The target here is an RNA 2',3'-cyclic phosphodiesterase from Actinomycetes, and the sequence shown may be one domain of it. It belongs to the 2H phosphoesterase family, named for its pair of conserved histidine motifs.

Target sequence: MRLFVAVVPPDEVLDELAEHIEPRREAGPEIRWTDRHQWHVTLAFLGVVPERRLDDLTEALADSAARRDHLVLRLAGAGTFPNPYAARVLWAGVEQLRGDLGKVASGIRAASNRAGATPDGTRFHPHVTLGRFHRPTEATRWIRTFDVLEGRAWTVTRLQLVESHLGEGRERRPRYETLAEIDLGARR

The site mixes greasy and charged surface. Phe4, Phe45, Phe81, Pro82, Val89, Trp91 and Leu166 offer nonpolar patches, while Arg32, Arg88, Arg123, Arg132 and Arg172 bring positive charge. Asp120 is a lone acidic spot, and His40, Thr42, His127 and Thr129 can hydrogen-bond. The binder is a 66-residue minibinder with three helices.

Starting binder: DKDFDENFDPNLGRQLAQDAVAANDPNAKEIFEALRKQLKLAIEYLGSEEAKEVLKILEKLIKEYQ

In silico complex, binder last:
């Protein structure tokens, strides 16, 4: 199973983001835009996980999340990768208004590792991928377009364990399936 | 190199490469090559130990994506 752990913003936040993105889809043919149902903040990429480990993984994730406070986040600003002059990825920033998303992500990665789903353990940079360029692109206009993004705040009370079903979606995009909702703060 | 961004963040690049794999992005290989290039420059010009660590992770990711 190809798995990751994420924060999926609520519909109100996704609707607001869509209002910014939709007028620009046709203006950006150089961008393969992410679909609305794919918008998320990845906390841990787990890669391929044997199905027999799923129960132990879910329990370990729940134990980690139960000790963490609820978060307050908003989407804010934009950036590119690797740089704005030969960009490959356009992303929206994530601002933390309350809590420590980095500590939540570190705990999730450590719990996944103990359950045999070994993620990398390096520094965390929260973002939402908006689209990917078909070729290296000078993209400073896109940064300016979305740098004014200032989304509504939302409270994060749970995380999602997501399976990526490769090639099963529209245009051979992955179909994301939420396998579990993982509550923050159940043991606070 | 003239195109090297000294503010390049290896960990953000790694996360975006992993996101491209999760999305089955047809441009994932180009994202990998862009990340590899920037990691090598960060090692060469800055002696970045973080970039060395991320480069090892990237090579493993590339193998698994194939």
């Amino acid at each position: 199973m190809r798995l990751f752990v994420a924060v999926v913003p609520p519909d109100e936040v996704l609707d607001e983001l869509a209002e910014h993105i939709e007028p620009r889809r046709e203006a950006g043919p150089e961008i393969r835009w992410t679909d609305r149902h794919q918008w998320h903040v990845t906390l841990a990429f787990l890669g391929v996980v044997p199905e027999r480990r799923l129960d132990d993984l879910t329990e370990a994730l729940a134990d980690s999340a139960a000790r963490r406070d609820h978060l307050v986040l908003r989407l804010a600003g934009a950036g590119t990768f690797p740089n704005p002059y030969a960009a490959r990825v356009l992303w929206a920033g994530v601002e933390q208004l309350r809590g420590d998303l980095g500590k939540v992500a570190s705990g999730i990665r450590a719990a996944s590792n103990r359950a045999g789903a070994t993620p990398d353990g390096t520094r965390f940079h929260p973002h939402v991928t908006l689209g990917r360029f078909h070729r290296p692109t000078e993209a400073t206009r896109w940064i300016r377009t979305f740098d004014v993004l200032e989304g509504r705040a939302w409270t994060v009370t749970r995380l999602q364990l997501v399976e990526s079903h490769l090639g099963e979606g529209r245009e051979r995009r992955p179909r994301y399936e939420t396998l579990a909702e993982i509550d923050l703060g159940a043991r606070r | 190199d003239k195109d090297f961004d000294e503010n390049f963040d290896p960990n953000l690049g790694r996360q975006l490469a992993q996101d491209a794999v999760a999305a089955n992005d047809p441009n994932a290989k180009e994202i990998f090559e862009a990340l590899r290039k920037q990691l090598k420059l960060a090692i060469e010009y800055l002696g970045s130990e973080e970039a060395k660590e991320v480069l090892k992770i990237l090579e493993k990711l590339i193998k698994e994506y194939q």

In this design, helix 1 lays Leu12 and Leu16 on the target's nonpolar surface and points Arg14 at the target's Asp120. The loop after it places Asp25 by the target's Arg132, and helices 2 and 3 add contacts around the edge. Both the structures and the outcomes below are computed, and nothing has been measured. Each variant is compared with the incumbent, meaning the best design so far.

The first variant carries E30V and I57Q. In the starting design, Glu30 on helix 2 rests against the target's Arg88, an opposite charge, and Ile57 on helix 3 packs on the target's Asp120. The variant underperforms the incumbent in silico by a wide margin, so the start stays in place. The model doesn't settle on a binding pose, so there are no new contacts to read. Valine may be too short and too nonpolar to replace glutamate beside an arginine, but the pair can't be separated.

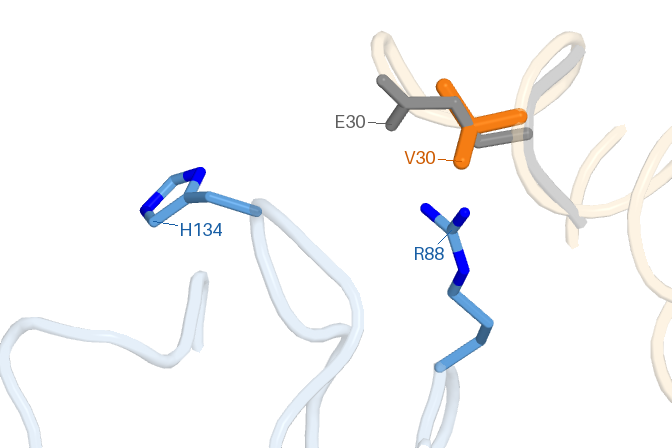
Close-up of E30V laid onto the earlier design's pose, with the old side chain gray, the new one orange and the target's Arg88 and His134 blue. Each close-up shows one of several predicted models, with close polar atoms joined by dashes; the description keeps to bonds found in a majority of the models.

Next come L35F on helix 2 and E53I on helix 3. Leu35 packs on the target's Phe81, while Glu53 only grazes the target's Thr122. Predicted affinity falls sharply, and the incumbent is unchanged. Again no trustworthy pose emerges. Phenylalanine is bulkier than leucine and may not fit the same space against Phe81, though E53I could equally be to blame.

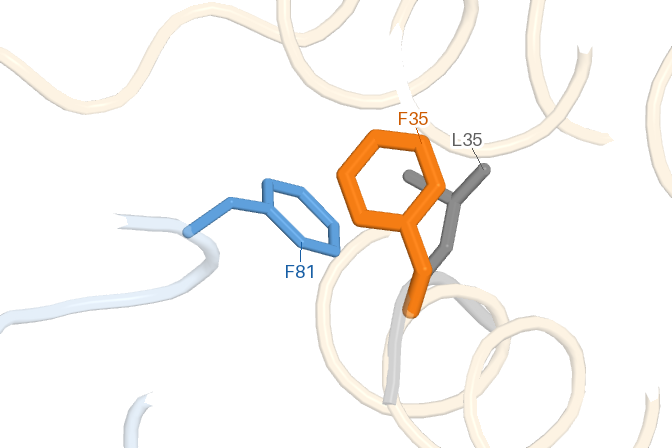
Close-up of L35F laid onto the earlier design's pose, with the target's Phe81.

Another variant combines A22N, near the end of helix 1, with P26A in the following loop. Ala22 packs on the target's Phe4 and Phe45, and its backbone hydrogen-bonds to Ser164. Pro26 packs on the target's Arg32. The pair is predicted to weaken binding severely, and the incumbent holds. The prediction gives no dependable pose, so the contacts can't say why. One possibility is that asparagine's polar group sits poorly against two phenylalanines.

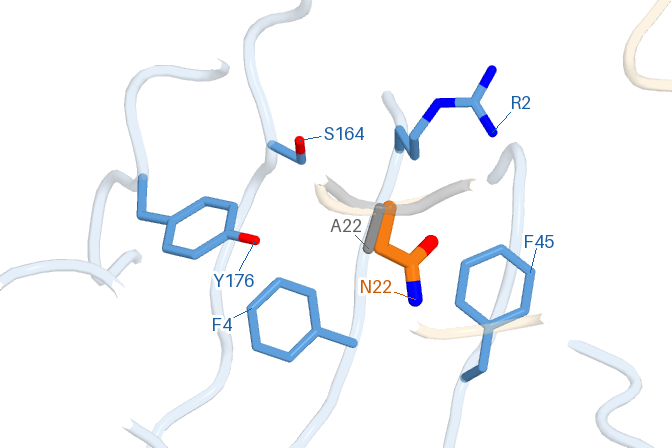
Close-up of A22N laid onto the earlier design's pose, with the target's Phe4, Phe45, Ser164 and Tyr176 among the residues drawn.

The following variant revisits position 22 with A22Q and adds L16I, also on helix 1. Leu16 packs on the target's Phe81, Val89, Trp91 and His127, and Ala22 has the contacts just described. This one outperforms the incumbent in silico and replaces it. Ile16 keeps Phe81 and Val89 but gives up Trp91 and His127, the latter now covered by the binder's Gln15. Gln22 keeps both phenylalanines and the backbone hydrogen bond to Ser164, while the binder's Asp19 loses a hydrogen bond to Thr42. The contact changes are too mixed to explain the gain, and neither substitution can claim it alone.

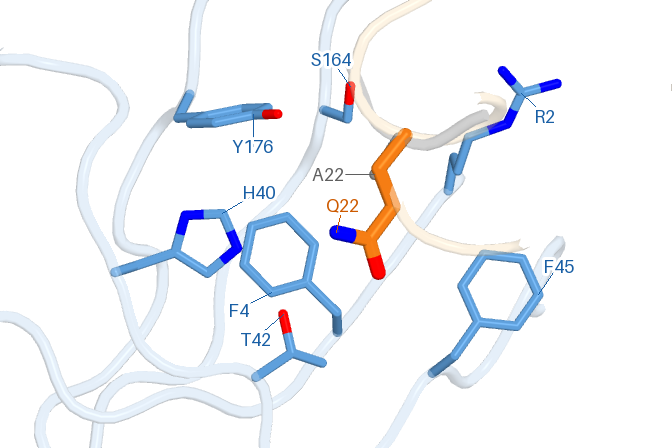
Close-up of A22Q, with the target's Phe4, His40, Thr42, Phe45 and Ser164 among the residues drawn.

On that new incumbent, a variant tries E30W on helix 2 and E50P on helix 3. Glu30 still packs on the target's Arg88, and Glu50 forms a salt bridge with the target's Arg123. Predicted affinity hardly moves, and the incumbent stays. Trp30 only skims Arg88, which the binder's Ala34 now covers instead. Pro50 has no lasting contact, and the binder's Asp9 also loses its salt bridge with Arg123. The likely reading is that these edge contacts with Arg123 contribute little to the prediction.

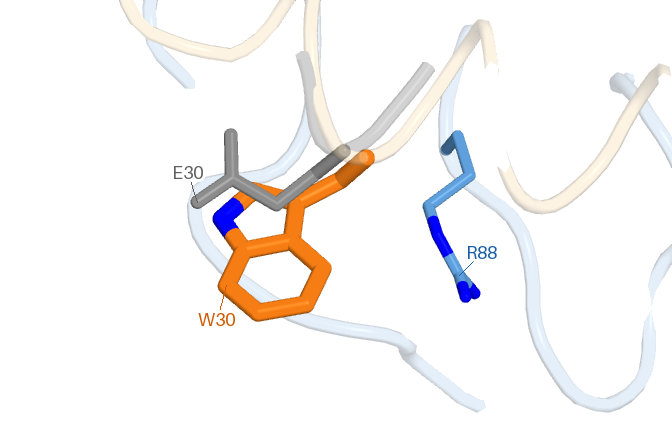
Close-up of E30W, with the target's Arg88.

D19A on helix 1 and K60V on helix 3 come together in the next variant. Asp19 hydrogen-bonds to the target's His127, and Lys60 makes a salt bridge with the target's Asp120. The modelled interaction gets much weaker, and the incumbent is kept. Neither new residue holds a steady contact, the whole pose shifts, and the binder's Arg14 lets go of Asp120 and Gly121. Alanine can't hydrogen-bond through its side chain and valine carries no charge, so the loss of both polar anchors probably matters, in unknown shares.

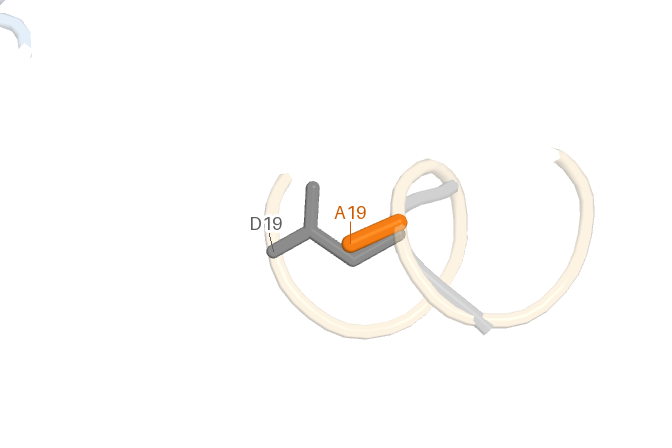
Close-up of D19A, with the old binder laid onto the new pose and no target residue close enough to be drawn.

Then there is E6P, in the binder's leading loop, with N24D, in the loop after helix 1. Glu6 has no steady target contact, and Asn24 packs on the target's Leu166. The pair is predicted to strengthen binding, and it becomes the incumbent. Yet the contacts look the same: Pro6 still touches nothing consistently, and Asp24 still packs on Leu166. A negative charge may suit this arginine-rich surface, but the contacts don't demonstrate it, and E6P may share the credit.

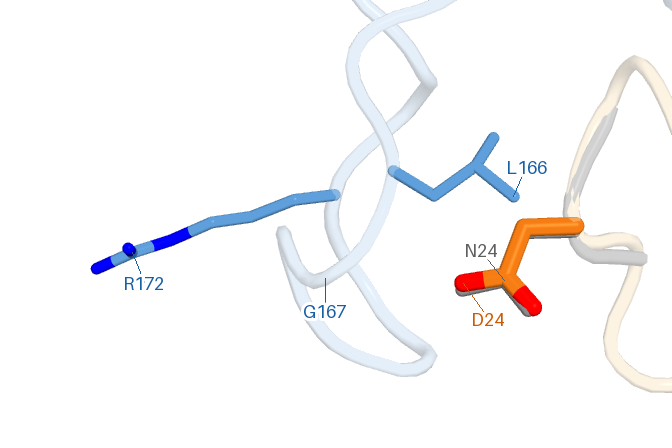
Close-up of N24D, with the target's Leu166, Gly167 and Arg172.

The next variant enlarges two side chains, with A20L on helix 1 and L61F on helix 3. Ala20 has only a marginal contact with the target's Arg132, whereas Leu61 packs on the target's Phe45. In silico, the result is far below the incumbent, which remains. Oddly, Leu20 now packs on Arg132 and Phe61 still packs on Phe45. Elsewhere, Asn27 loses its hydrogen bond to the backbone of Phe133 and Ile31 trades Val89 for Arg88, while Leu12 gains Phe81 and Glu30 gains a salt bridge with Arg88. The local contacts don't explain the drop; the added bulk may disturb how the helices sit.

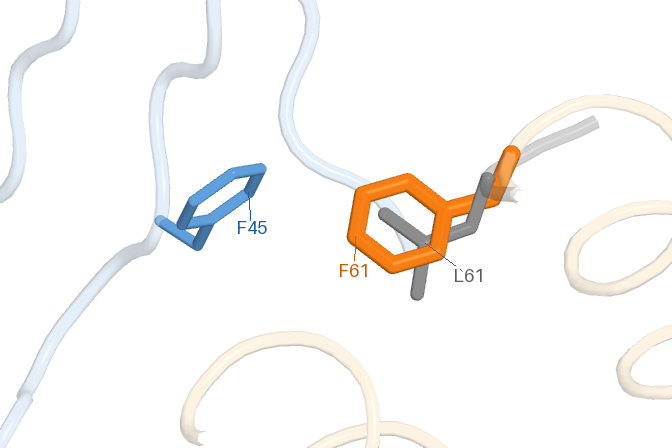
Close-up of L61F, with the target's Phe45.

Q22V and N27Q make up the following variant. In the incumbent, Gln22 packs on the target's Phe4 and Phe45, its side chain hydrogen-bonds to His40 and Thr42, and its backbone bonds to Ser164. Asn27, at the start of helix 2, hydrogen-bonds to the backbone of the target's Phe133. Predicted affinity neither rises nor falls appreciably, so the incumbent stays. Val22 keeps the phenylalanines and the Ser164 bond and adds Tyr176, while Gln27 hydrogen-bonds to Arg88 and packs on His134. Asp19 also picks up Thr42, and Val21 reaches Arg2. New nonpolar and polar contacts seem to offset the lost hydrogen bonds.

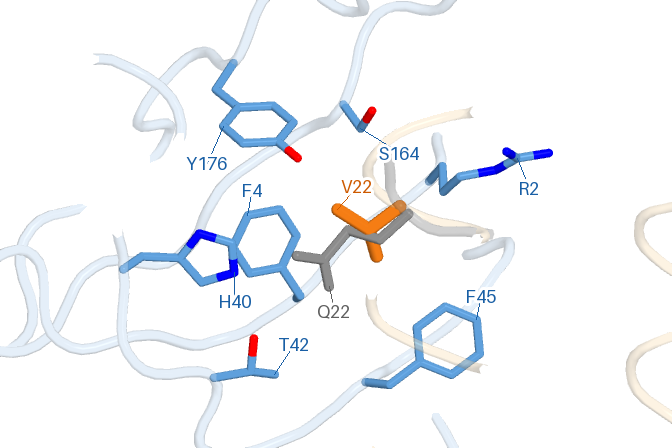
Close-up of Q22V, with the target's Phe4, His40, Thr42, Phe45 and Tyr176 among the residues drawn.

Position 22 changes again in a variant with Q22L and D24E. Gln22 has the contacts just listed for the incumbent, and Asp24 packs on the target's Leu166. The predicted affinity decreases greatly, leaving the incumbent as it was. Leu22 still packs on Phe4 and Phe45 but loses His40 and Thr42, and its backbone bonds to Tyr176 instead of Ser164. Glu24 adds Pro174 and a hydrogen bond to the backbone of Gly167. Meanwhile the binder's Phe8 leaves Phe81, Leu12 swaps Trp91 for Phe81 and Pro82, Ile16 gains Pro82, and Arg14 loses a bond to the backbone of Asp120. Leucine's side chain can't hydrogen-bond, which may be part of the cost, but the wider rearrangement blurs the cause.

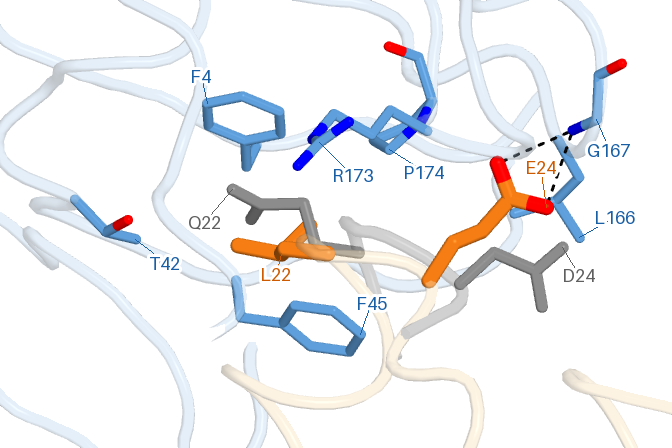
Close-up of Q22L and D24E, with the target's Phe4, Thr42, Phe45, Leu166 and Pro174 among the residues drawn.

Three substitutions arrive at once in the next variant, all on helix 2: N27L, Q38F and L46K. Asn27 hydrogen-bonds to the backbone of the target's Phe133, Gln38 packs on the target's Pro82, and Leu46 has no steady target contact. The modelled interaction gets stronger, and this variant takes over as the incumbent. Leu27 now packs on Arg32, Arg132 and His134, Phe38 stays on Pro82, and Lys46 remains clear of the target. Phe8 also gains Pro82, Asp19 gains Thr129 and Pro26 gains Arg172, while Ala34 leaves Pro82. Extra nonpolar surface at 27 and 38 is a plausible source of the gain, though the three are never tested apart.

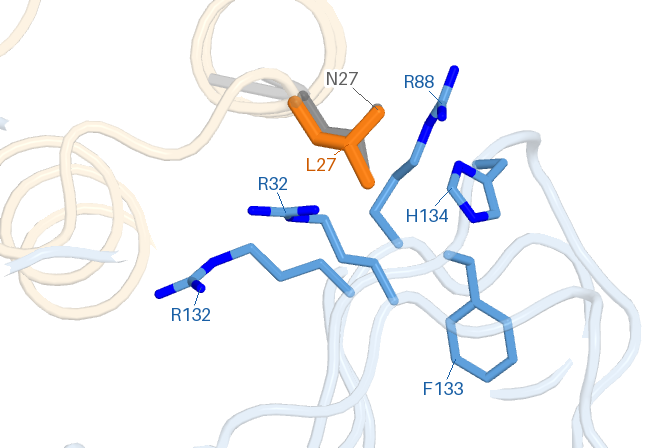
Close-up of N27L, with the target's Arg32, Arg88, Arg132, Phe133 and His134.

D24E returns, this time with I31Y on helix 2. Asp24 now packs on the target's Leu166, its side chain hydrogen-bonds to the backbone of Gly167, and its own backbone bonds to Arg172. Ile31 packs on the target's Val89 and Arg132. The variant is predicted to weaken binding by a large amount, and the incumbent survives. Glu24 keeps Leu166 and Gly167 and adds Pro174 but loses Arg172. Tyr31 touches Arg88 and Arg132 and leaves Val89. Asp19, Gln22 and Pro26 each lose a contact too, while Asp9 gains a hydrogen bond to His125. Tyrosine is larger and more polar than isoleucine, which may suit Val89 poorly.

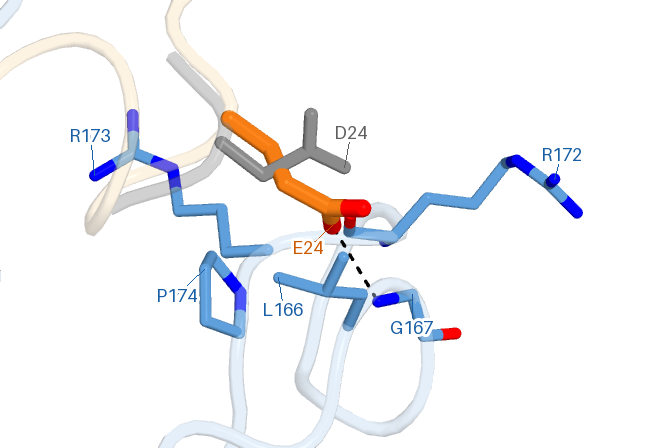
Close-up of D24E, with the target's Leu166, Gly167, Arg172, Arg173 and Pro174.

Now the front of the binder changes, with D9S in the loop and N11I at the start of helix 1. Asp9 lies only loosely near the target's Arg123 and His125, and Asn11 packs on Arg123 and hydrogen-bonds to its backbone. The result is level with the incumbent, which therefore stays. Ser9 has just a faint contact with His125, and Ile11 packs on Arg123, Phe124 and His125, while Arg14 loses a bond to the backbone of Asp120. Nonpolar packing at 11 probably makes up for the missing hydrogen bonds.

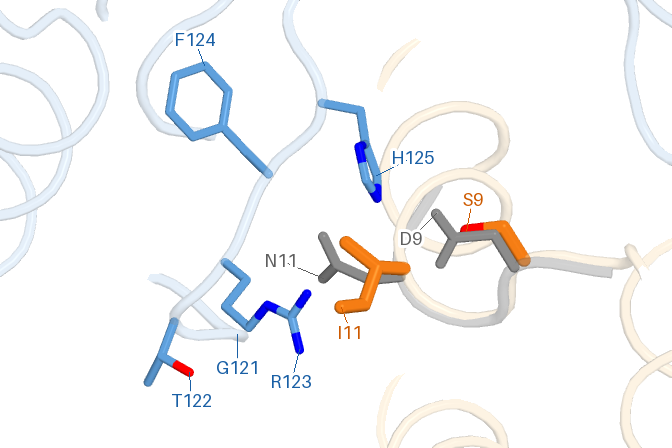
Close-up of N11I and D9S, with the target's Gly121, Thr122, Arg123, Phe124 and His125.

A23Q, at the end of helix 1, is paired with E30K on helix 2. Ala23 sits lightly near several target residues, including Arg132 and Pro174, and Glu30 packs on the target's Arg88. Predicted affinity drops a long way, and the incumbent isn't displaced. Gln23 does gain a hydrogen bond to Arg132 and packs on Pro174, and Lys30 bonds to the backbone of His134 while still packing on Arg88. However, Val21 leaves Phe45 as Asp19 moves onto it, Asp24 loses Gly167 and Pro26 loses Arg172. Lysine places like charge beside Arg88, a likely penalty, though A23Q may contribute.

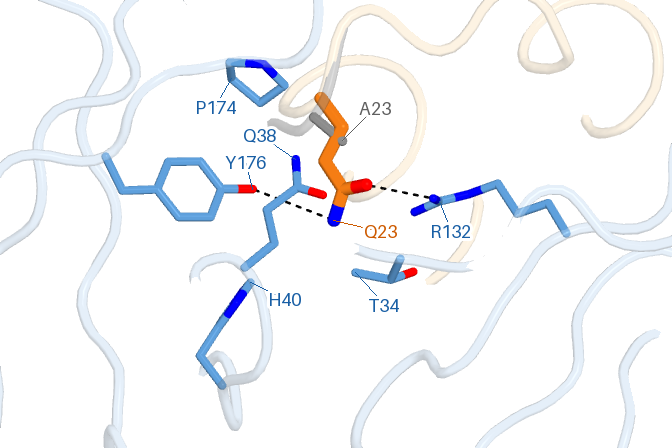
Close-up of A23Q, with the target's Gln38, His40, Arg132, Pro174 and Tyr176 among the residues drawn.

A triple variant on helix 1 follows: Q15R, A20E and Q22V. Gln15 packs on the target's His125 and His127 and hydrogen-bonds to the backbone of His125. Ala20 is at the margin of Arg132, and Gln22 has its familiar contacts with Phe4, Phe45, His40, Thr42 and Ser164. In silico this falls far short of the incumbent, which is retained. The model commits to no pose, so contacts can't explain the result. Valine at 22 is tolerated alongside N27Q, which shifts suspicion towards the larger, charged residues at 15 and 20 without proving it.

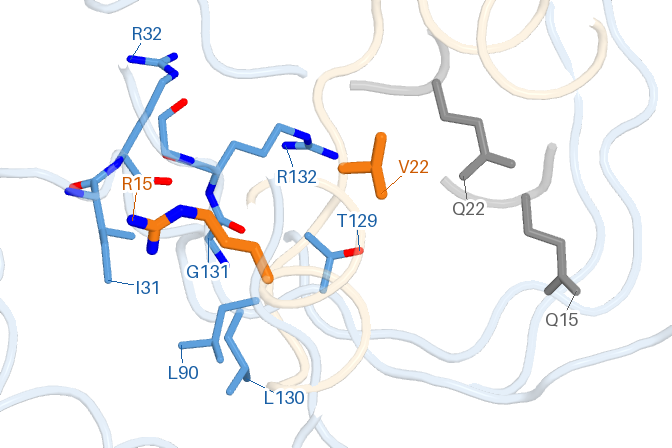
Close-up of Q22V and Q15R laid onto the earlier design's pose, with the target's Arg32, Thr129, Arg132 and Phe133 among the residues drawn.

Next, D25T and L27T alter the turn into helix 2. Asp25 forms salt bridges with the target's Arg32 and Arg132, and Leu27 packs on Arg32, Arg132 and His134. The modelled interaction gets far weaker, and the incumbent remains. Thr25 merely brushes Arg172, and Thr27 keeps only Arg132. Arg14 also loses bonds to the backbones of Asp120 and Arg123, and Asp24 loses Gly167, against one new hydrogen bond from Gln18 to Asp120. Threonine has no charge to pair with the arginines and less nonpolar surface than leucine, so both changes plausibly hurt.

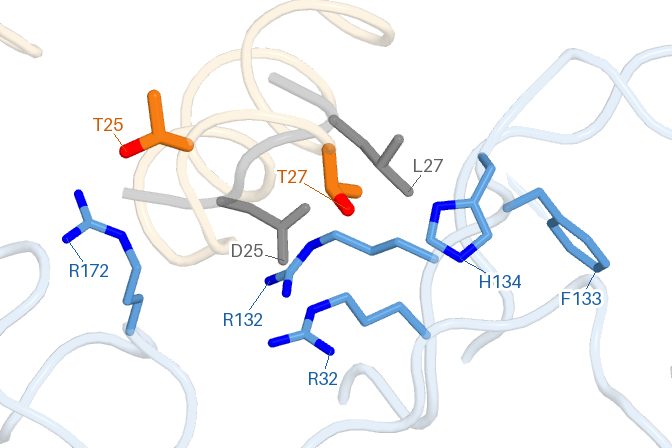
Close-up of L27T and D25T, with the target's Arg32, Arg132, Phe133, His134 and Arg172.

The last variant joins D19N and D24Q. Asp19 hydrogen-bonds to the target's His127 and Thr129, with a backbone bond to Arg132. Asp24 contacts Leu166, Gly167 and Arg172 as before. Predicted affinity falls steeply, and the incumbent stands. With no reliable pose, the contacts are silent, but both substitutions remove a negative charge from an arginine-rich site, which is a reasonable suspect.

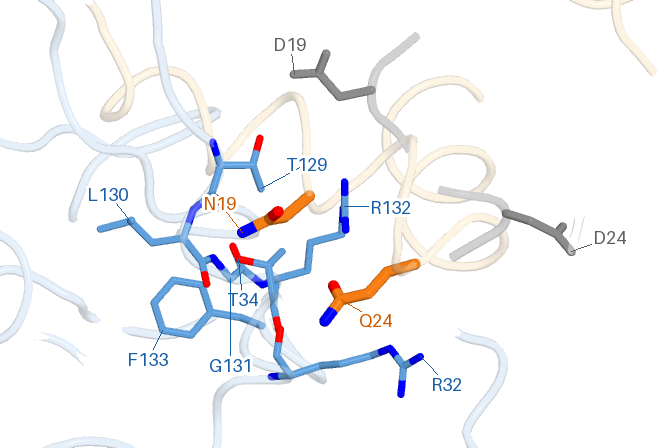
Close-up of D19N and D24Q laid onto the earlier design's pose, with the target's Arg32, Thr129, Arg132 and Phe133 among the residues drawn.

The overall best is therefore the variant that brought in N27L, Q38F and L46K, on top of L16I, A22Q, E6P and N24D. Its predicted binding is far stronger than the starting design's, with a confidently modelled interface.

Final binder: DKDFDPNFDPNLGRQIAQDAVQADDPLAKEIFEALRKFLKLAIEYKGSEEAKEVLKILEKLIKEYQ

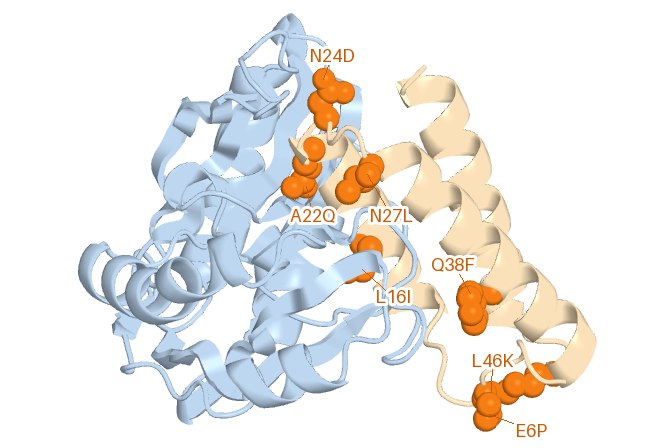
The whole final complex, with the target pale blue, the binder pale orange and the side chains that differ from the start shown as orange spheres.

So what does this target want from a binder? The predictions favor a nonpolar core from helices 1 and 2: Leu12, Ile16, Ile31 and Leu35 against the target's Phe81, Val89 and Trp91, with Phe38 on Pro82 and Leu27 over Arg32, Arg132 and His134. Larger aromatics at 31 and 35 appear only in variants that do much worse, so extra bulk there looks risky.

Around that core, the predictions favor acids facing the arginines and histidines. Asp19 and Asp25 look important, since every variant that replaces either one falls far behind, though always with a partner substitution. Asp24 is the best residue seen at its position; glutamate fails in two different pairings and glutamine in one. Basic Arg14 and Lys60 suit the target's Asp120.

Some positions look more forgiving. Gln22 is in the best design, yet valine matches it in one pairing, while leucine and asparagine appear only in poor ones. At 30, tryptophan is tolerated in one pairing, but lysine and valine come with large losses. Position 11 accepts isoleucine, and the salt bridge from Glu50 seems dispensable. What to avoid, then, is stripping the acids that face the arginines, putting positive charge beside Arg88, and adding bulk where the helices already fit. Most of these substitutions were tested in company, so single changes would be the natural way to check each lesson.